# Nanobody substitutions against a DUF2188 protein

The binder covered a patch of strands and adjoining loops on its target, a bacterial DUF2188 domain-containing protein. This surface mixed valine, prolines and histidines with charged side chains and exposed backbone. The starting nanobody (VHH) met it through CDR1, CDR2 and a framework residue.

Target sequence: MTDKDRHVVPNPNGGWEVKKPGAGRASAHTDTQAQASARAREITANTGGETVVHGRDGRIRQKDTSPKGHDPNPPRDKR

Starting nanobody: QVQLVESGGGLVQPGRSLRLSCAASGYTGTFFVMAWYRQAPGKQRELVASIFINGATFYADSVKGRFTISRDNGKNTVYLQMNSLKPEDTAVYYCNVDVYSYWGQGTQVTVSS

Predicted complex (target, then binder):
Amino acid sequence: MTDKDRHVVPNPNGGWEVKKPGAGRASAHTDTQAQASARAREITANTGGETVVHGRDGRIRQKDTSPKGHDPNPPRDKR
Amino acid sequence: QVQLVESGGGLVQPGRSLRLSCAASGYTGTFFVMAWYRQAPGKQRELVASIFINGATFYADSVKGRFTISRDNGKNTVYLQMNSLKPEDTAVYYCNVDVYSYWGQGTQVTVSS
């Protein structure tokens, strides 16, 4: 469901955000994509939703379905 | 089911401008990413520009400084302002949302003397 999922997106002012669908405020702000991805996975481990990681170009780099285990290689920051 | 409708294409002379629009229907939320791709005859479809829900943007090097992507979240609509058009910009332009394989039917842009 949308409330359970988190998206990792670039921040226009620098760094990365963890965003919930439909929310105006970010759930977290980080310096790197890897940090944002880790934070998003912590949240979705608790909610049962998916973590969706976007590259700077908008393309989906990774989707992690929790709580069914973890993909071995999350995306790296591609500044 | 989400439907995407592109418009604004046409035949123009080099140096002129066009503005493309893509309206999404059949979806009540707001897309995280909206994008424009293009495909010229005999070439692979390429990303032109994308815009995130938070305003972050990306442009292909070949269009930076000439093209501007924007979005209207209230209308689920993405725009591409194309200035200083060149013959090499000739292609079918497609919009795409959230990269979940939702694509429009495309609009032809032809830049010719």
């Amino acid at each position: 469901m949308t409330d359970k999922d988190r998206h990792v997106v670039p921040n226009p002012n620098g760094g990365w955000e963890v965003k919930k669908p439909g929310a105006g405020r970010a759930s977290a702000h980080t310096d790197t994509q890897a940090q944002a991805s880790a934070r998003a996975r912590e949240i979705t481990a608790n909610t049962g939703g998916e973590t969706v990681v976007h590259g700077r170009d908008g393309r989906i780099r990774q989707k992690d379905t929790s709580p069914k285990g973890h993909d071995p290689n999350p995306p790296r920051d591609k500044r | 089911q989400v439907q995407l409708v592109e418009s604004g294409g046409g035949l123009v002379q080099p140096g002129r401008s066009l503005r493309l629009s893509c309206a999404a229907s059949g979806y009540t939320g707001t897309f995280f990413v909206m994008a424009w791709y293009r495909q010229a005859p005999g070439k692979q479809r390429e990303l032109v520009a994308s815009i995130f829900i938070n305003g972050a943007t990306f442009y292909a090097d070949s269009v930076k400084g000439r093209f501007t992507i924007s979005r209207d979240n209230g209308k689920n609509t993405v725009y591409l302002q194309m200035n200083s058009l060149k013959p090499e910009d000739t292609a079918v332009y497609y919009c795409n949302v959230d990269v979940y394989s939702y694509w429009g039917q495309g609009t032809q842009v032809t830049v010719s003397s």

All structures and outcomes below came from computation, and none was checked in the laboratory. Residues are numbered sequentially along each chain, not by an antibody scheme. Each design was built on and compared with the best one so far, called the reference.

## 1. I53W

With I53W in CDR2, predicted affinity was lower than for the starting nanobody. The isoleucine had rested against target K19, whereas the tryptophan variant could not be placed reliably. The indole may have been too bulky, but no dependable contacts were available to show this.

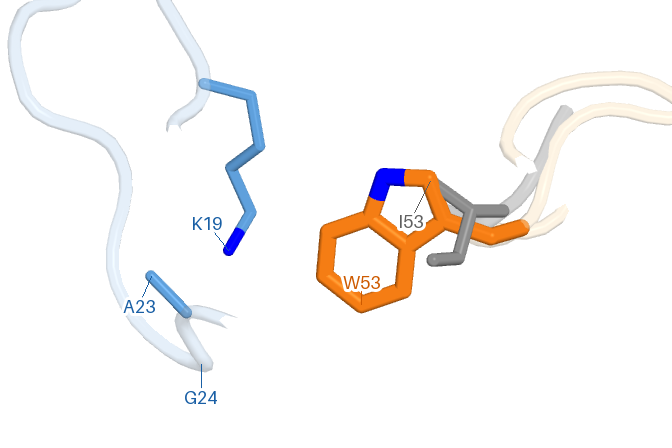
I53W near target K19, A23 and G24, with the old side chain in gray, the new one in orange and target residues in blue. Dashes in these pictures mark polar contacts in a single prediction; the description keeps to bonds found in a majority of the models.

## 2. F32M

The CDR1 substitution F32M was superior by the score and became the reference. Phenylalanine had lain against target H7, K19 and P21; methionine kept H7 and reached V9 in place of the others. A flexible, nonpolar chain may have followed this strand surface more closely than a rigid ring.

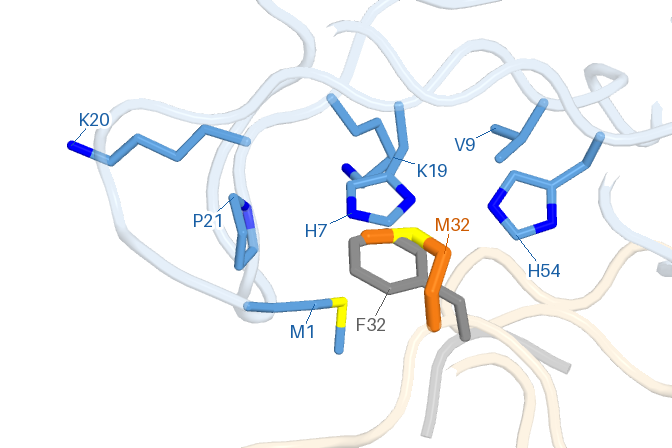
F32M among target H7, V9, K19 and P21.

## 3. N54M

N54M, in CDR2, was predicted to bind more weakly and was dropped. Asparagine had hydrogen-bonded to target E17 and the backbone of P10 while touching P12. Methionine only leaned on target E17 and K19. Binder M32 picked up target P21, but this apparently did not repay the lost hydrogen bonds.

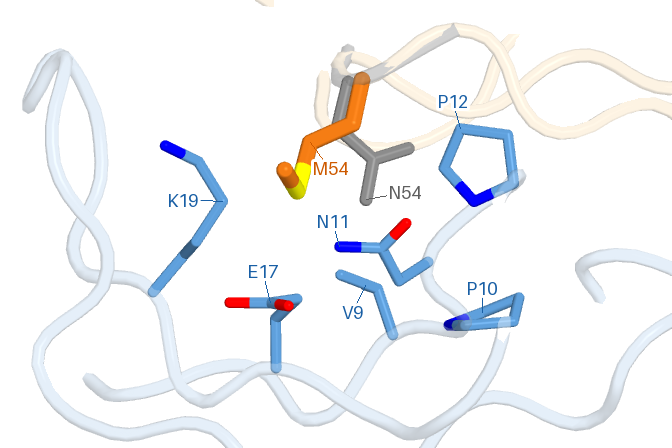
N54M beside target P10, P12, E17 and K19.

## 4. A56P/F58W

Predicted affinity was higher with A56P/F58W, and both CDR2 substitutions were carried forward. Their partners stayed the same: target P10 and P12 for binder position 56, and target R56 and D57 for binder position 58. Meanwhile, binder I53 lost contact with target K19. Proline may have stiffened the loop, and tryptophan may have offered the arginine a broader aromatic face, but neither substitution was tested alone.

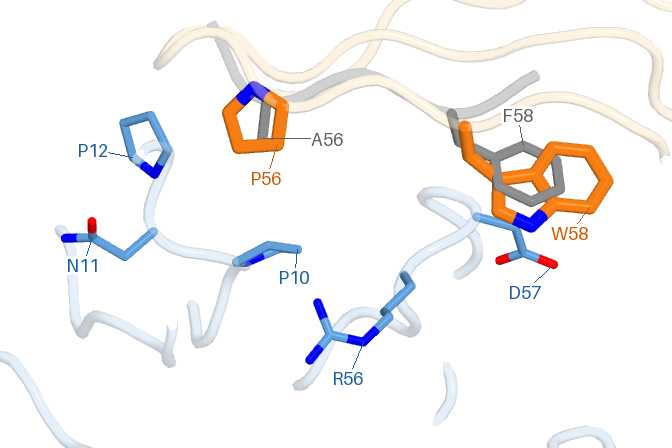
A56P/F58W with target P10, P12, R56 and D57.

## 5. M32I

M32I left predicted affinity about the same, so the reference kept methionine. Isoleucine held on to target H7 but not V9, while neighboring binder V33 gained contact with target H54. These shifts may have offset each other, suggesting that this CDR1 site accepted more than one aliphatic shape.

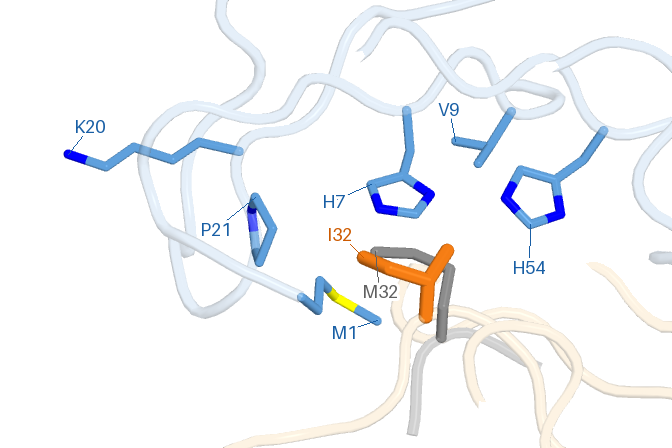
M32I near target H7, V9 and H54.

## 6. F52G

F52G was far inferior by the score. This CDR2 phenylalanine had spanned target V9, P10, H54, R56 and G58, linking separate stretches of the target chain. With glycine, no trustworthy binding arrangement emerged. Removing the ring probably emptied the center of the interface and may also have loosened the loop.

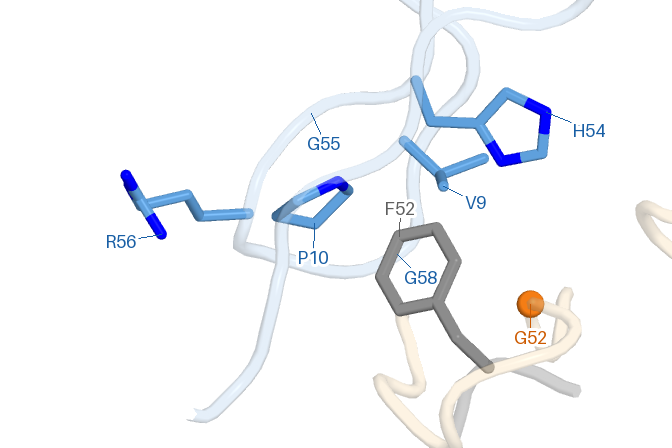
F52G surrounded by target V9, P10, H54, R56 and G58.

## 7. V33A

The CDR1 substitution V33A was expected to hurt binding and was not kept. Valine had sat against target G58, whereas alanine only grazed that residue and target H54. Glycine has no side chain to extend toward a partner, so the binder probably needed valine's extra bulk to close the gap.

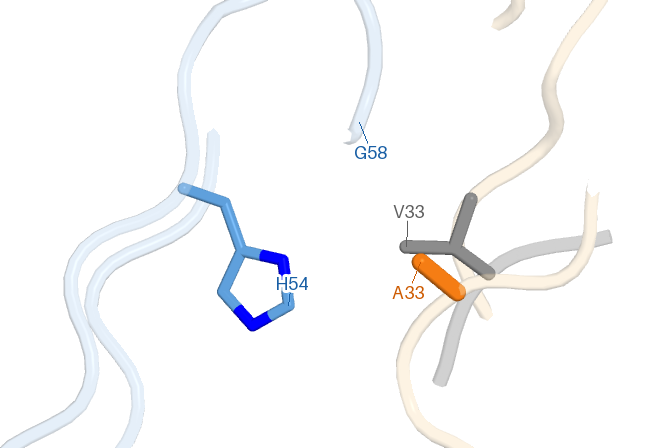
V33A facing target H54 and G58.

## 8. N54S

Predicted affinity was much lower with N54S. The hydrogen bonds to target E17 and the P10 backbone disappeared, along with the contact to K19, and serine merely brushed target V9, P10, P12 and E17. Binder V33 did gain target H54. Although polar, serine was probably too short to bridge the partners that the amide had reached.

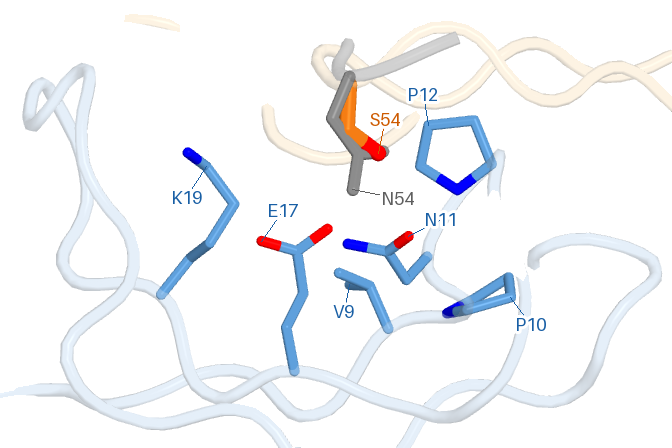
N54S with target V9, P10, P12, E17 and K19.

## 9. F52Y

The F52Y design was predicted to bind far more weakly. Phenylalanine had fitted among target V9, P10, H54, R56 and G58, but the tyrosine variant had no reliable placement. The side chains differ only by a hydroxyl, so the site plausibly lacked either room or a hydrogen-bond partner for that group.

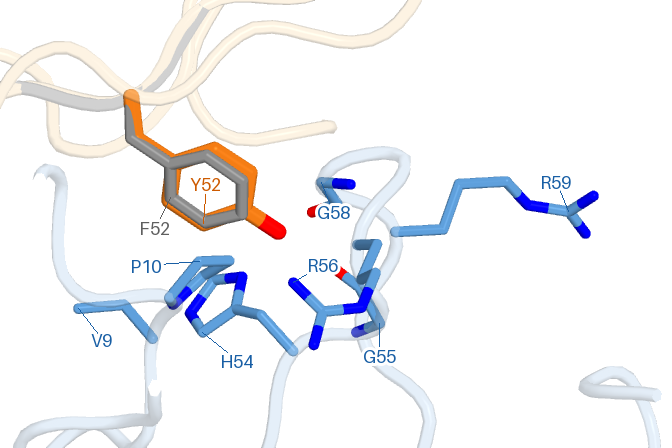
F52Y laid onto the reference pose, among target V9, P10, H54, R56 and G58.

## 10. V99W

In CDR3, V99W was expected to hurt binding severely. Valine had made only glancing contact with target I60, and with tryptophan the geometry of the complex became uncertain. A light contact need not mean spare room: the large ring may have crowded the target or disturbed its own loop.

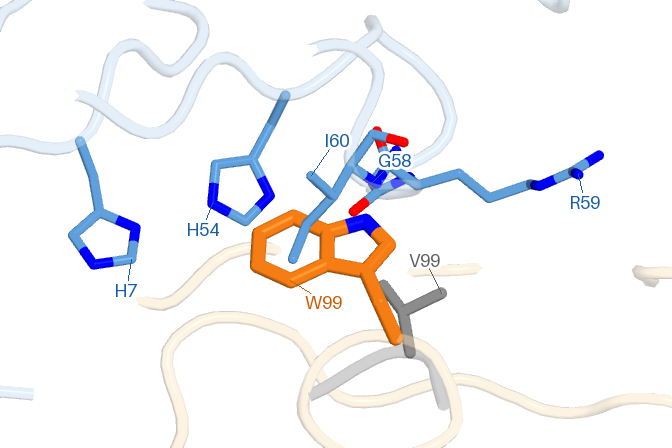
V99W overlaid on the reference pose, near target H7, H54 and I60.

## 11. S101N

S101N was predicted to bind more tightly, and this CDR3 substitution joined the reference. Neither serine nor asparagine touched the target consistently, so the contacts did not explain the gain. An indirect effect on loop shape was one possibility.

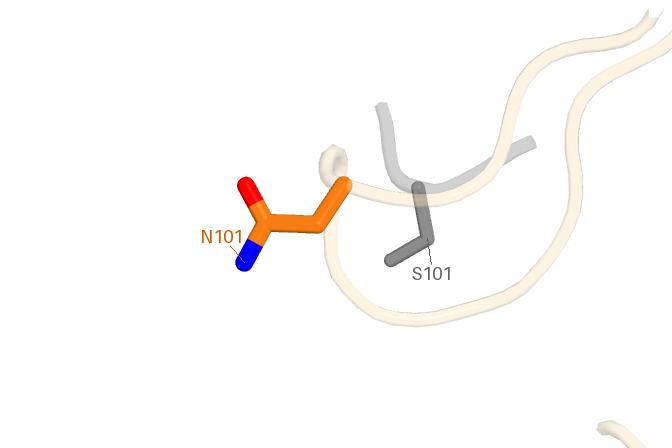
S101N, with no target residue close enough to be drawn.

## 12. T30S

By the score, T30S was about level with the reference, which stayed unchanged. The CDR1 threonine had skimmed target G22 and A23, and serine skimmed only G22. The missing methyl group seemed to matter little at this edge of the interface.

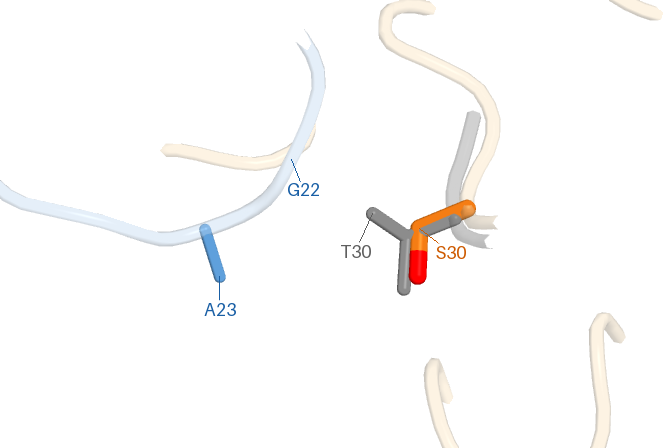
T30S beside target G22 and A23.

## 13. T30S/V99I

Together, T30S/V99I made no clear difference to predicted affinity, and neither was retained. Binder S30 again lay lightly against target G22. In the current reference, binder V99 rested on target M1, and isoleucine did likewise. Since T30S alone had been neutral, the modest enlargement in CDR3 appeared neutral too.

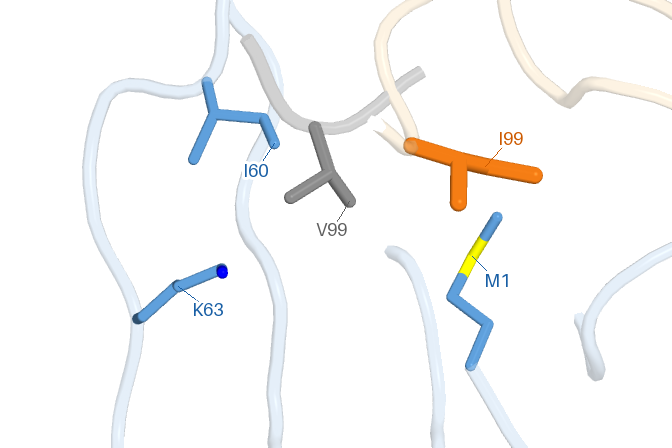
V99I near target M1, I60 and K63.

## 14. I53T

I53T was inferior by the score. By this stage, binder I53 lay against target G22 and A23, while threonine made only faint contact with target K19. Binder M32 also shifted, gaining target V9 and losing P21. The smaller, more polar side chain probably covered the target loop less well.

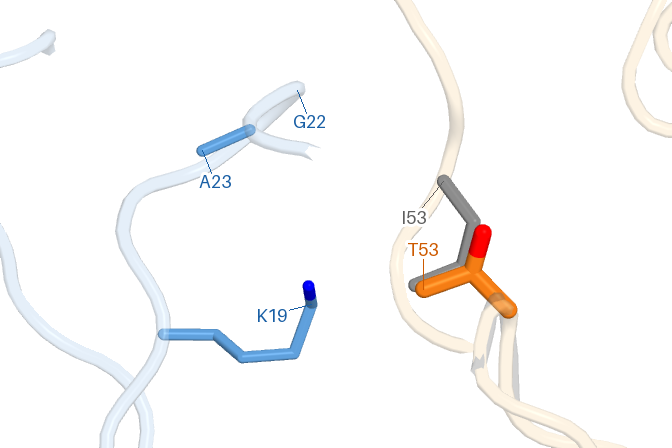
I53T with target K19, G22 and A23.

## 15. N54R

With N54R, predicted affinity was far lower. Arginine formed a salt bridge with target E17 and touched P12 and K19, but it gave up the hydrogen bond to the P10 backbone and brought its positive charge close to that of K19. Binder I53 also lost target G22 and A23. These costs apparently outweighed the new charge pair.

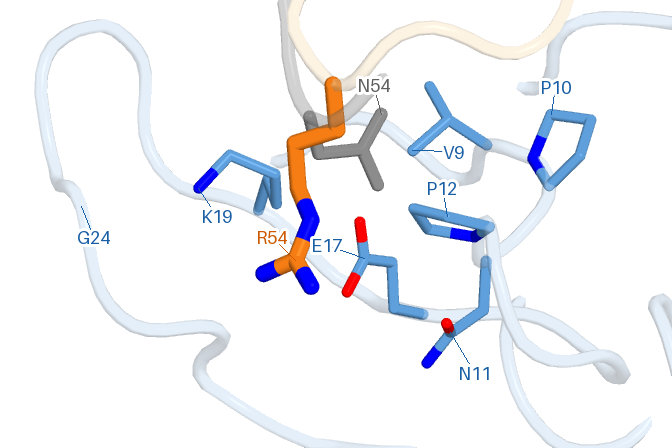
N54R among target P10, P12, E17 and K19.

## 16. G29S/D98Y

G29S/D98Y was predicted to bind much more weakly and was discarded. Binder G29 in CDR1 had made no lasting target contact, while binder D98 in CDR3 had touched target M1. The variant could not be positioned with confidence. Lost glycine flexibility, lost charge or added bulk could each have contributed, and the substitutions were not tested separately.

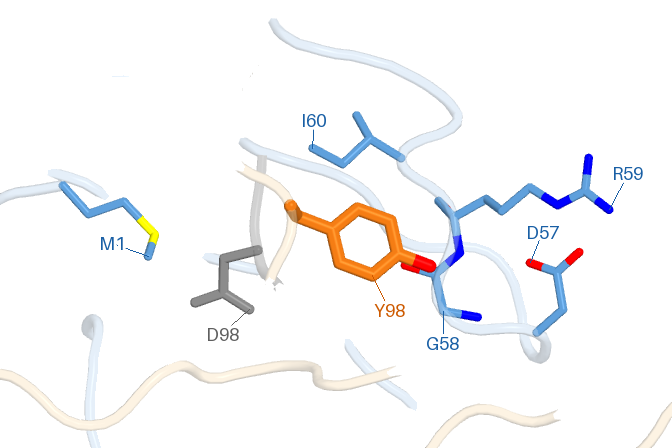
D98Y superimposed on the reference pose, near target M1, D57, R59 and I60.

## The resulting nanobody

The best design overall was design 11, carrying F32M/A56P/F58W/S101N. It was far superior to the start by the score, although its predicted interface was only moderately confident.

Final sequence: QVQLVESGGGLVQPGRSLRLSCAASGYTGTFMVMAWYRQAPGKQRELVASIFINGPTWYADSVKGRFTISRDNGKNTVYLQMNSLKPEDTAVYYCNVDVYNYWGQGTQVTVSS

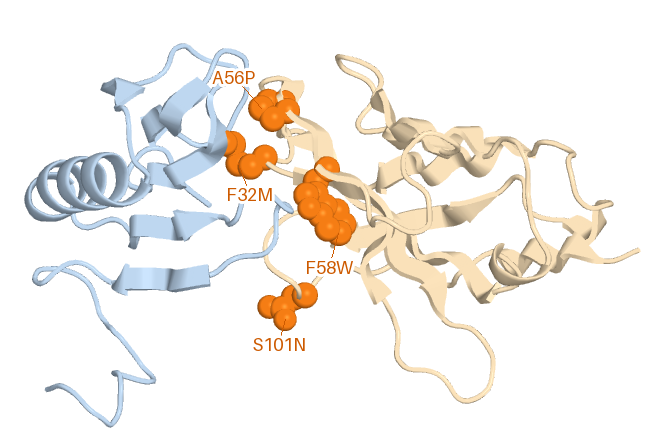
The whole final complex, with the target in pale blue, the binder in pale orange and the side chains of F32M/A56P/F58W/S101N as orange spheres.

## What the target wanted from a binder

The predictions favored an interface built around CDR2. Binder position 52 called for phenylalanine, set among target V9, P10, H54, R56 and G58; removing the ring or adding a hydroxyl was very costly. Binder position 54 called for asparagine, whose neutral amide reached both target E17 and the P10 backbone. Nonpolar, shorter and positively charged replacements all lost that pairing and fared worse.

Around this core, the predictions preferred medium-sized nonpolar side chains on the binder: methionine or isoleucine at 32 against target H7, valine at 33 against target G58, and isoleucine at 53 beside target G22 and A23. Binder P56 and W58 were favored as a pair, and N101 was favored without a steady contact. Binder L47 and S50 also met target D57, the latter through a hydrogen bond to its backbone, but neither was varied.

Conservative substitutions were tolerated at binder positions 30 and 99. The predictions argued against tryptophan at 53 or 99, smaller side chains at 33 or 53, the G29S/D98Y combination, and reaching for target E17 with an arginine that also approached target K19.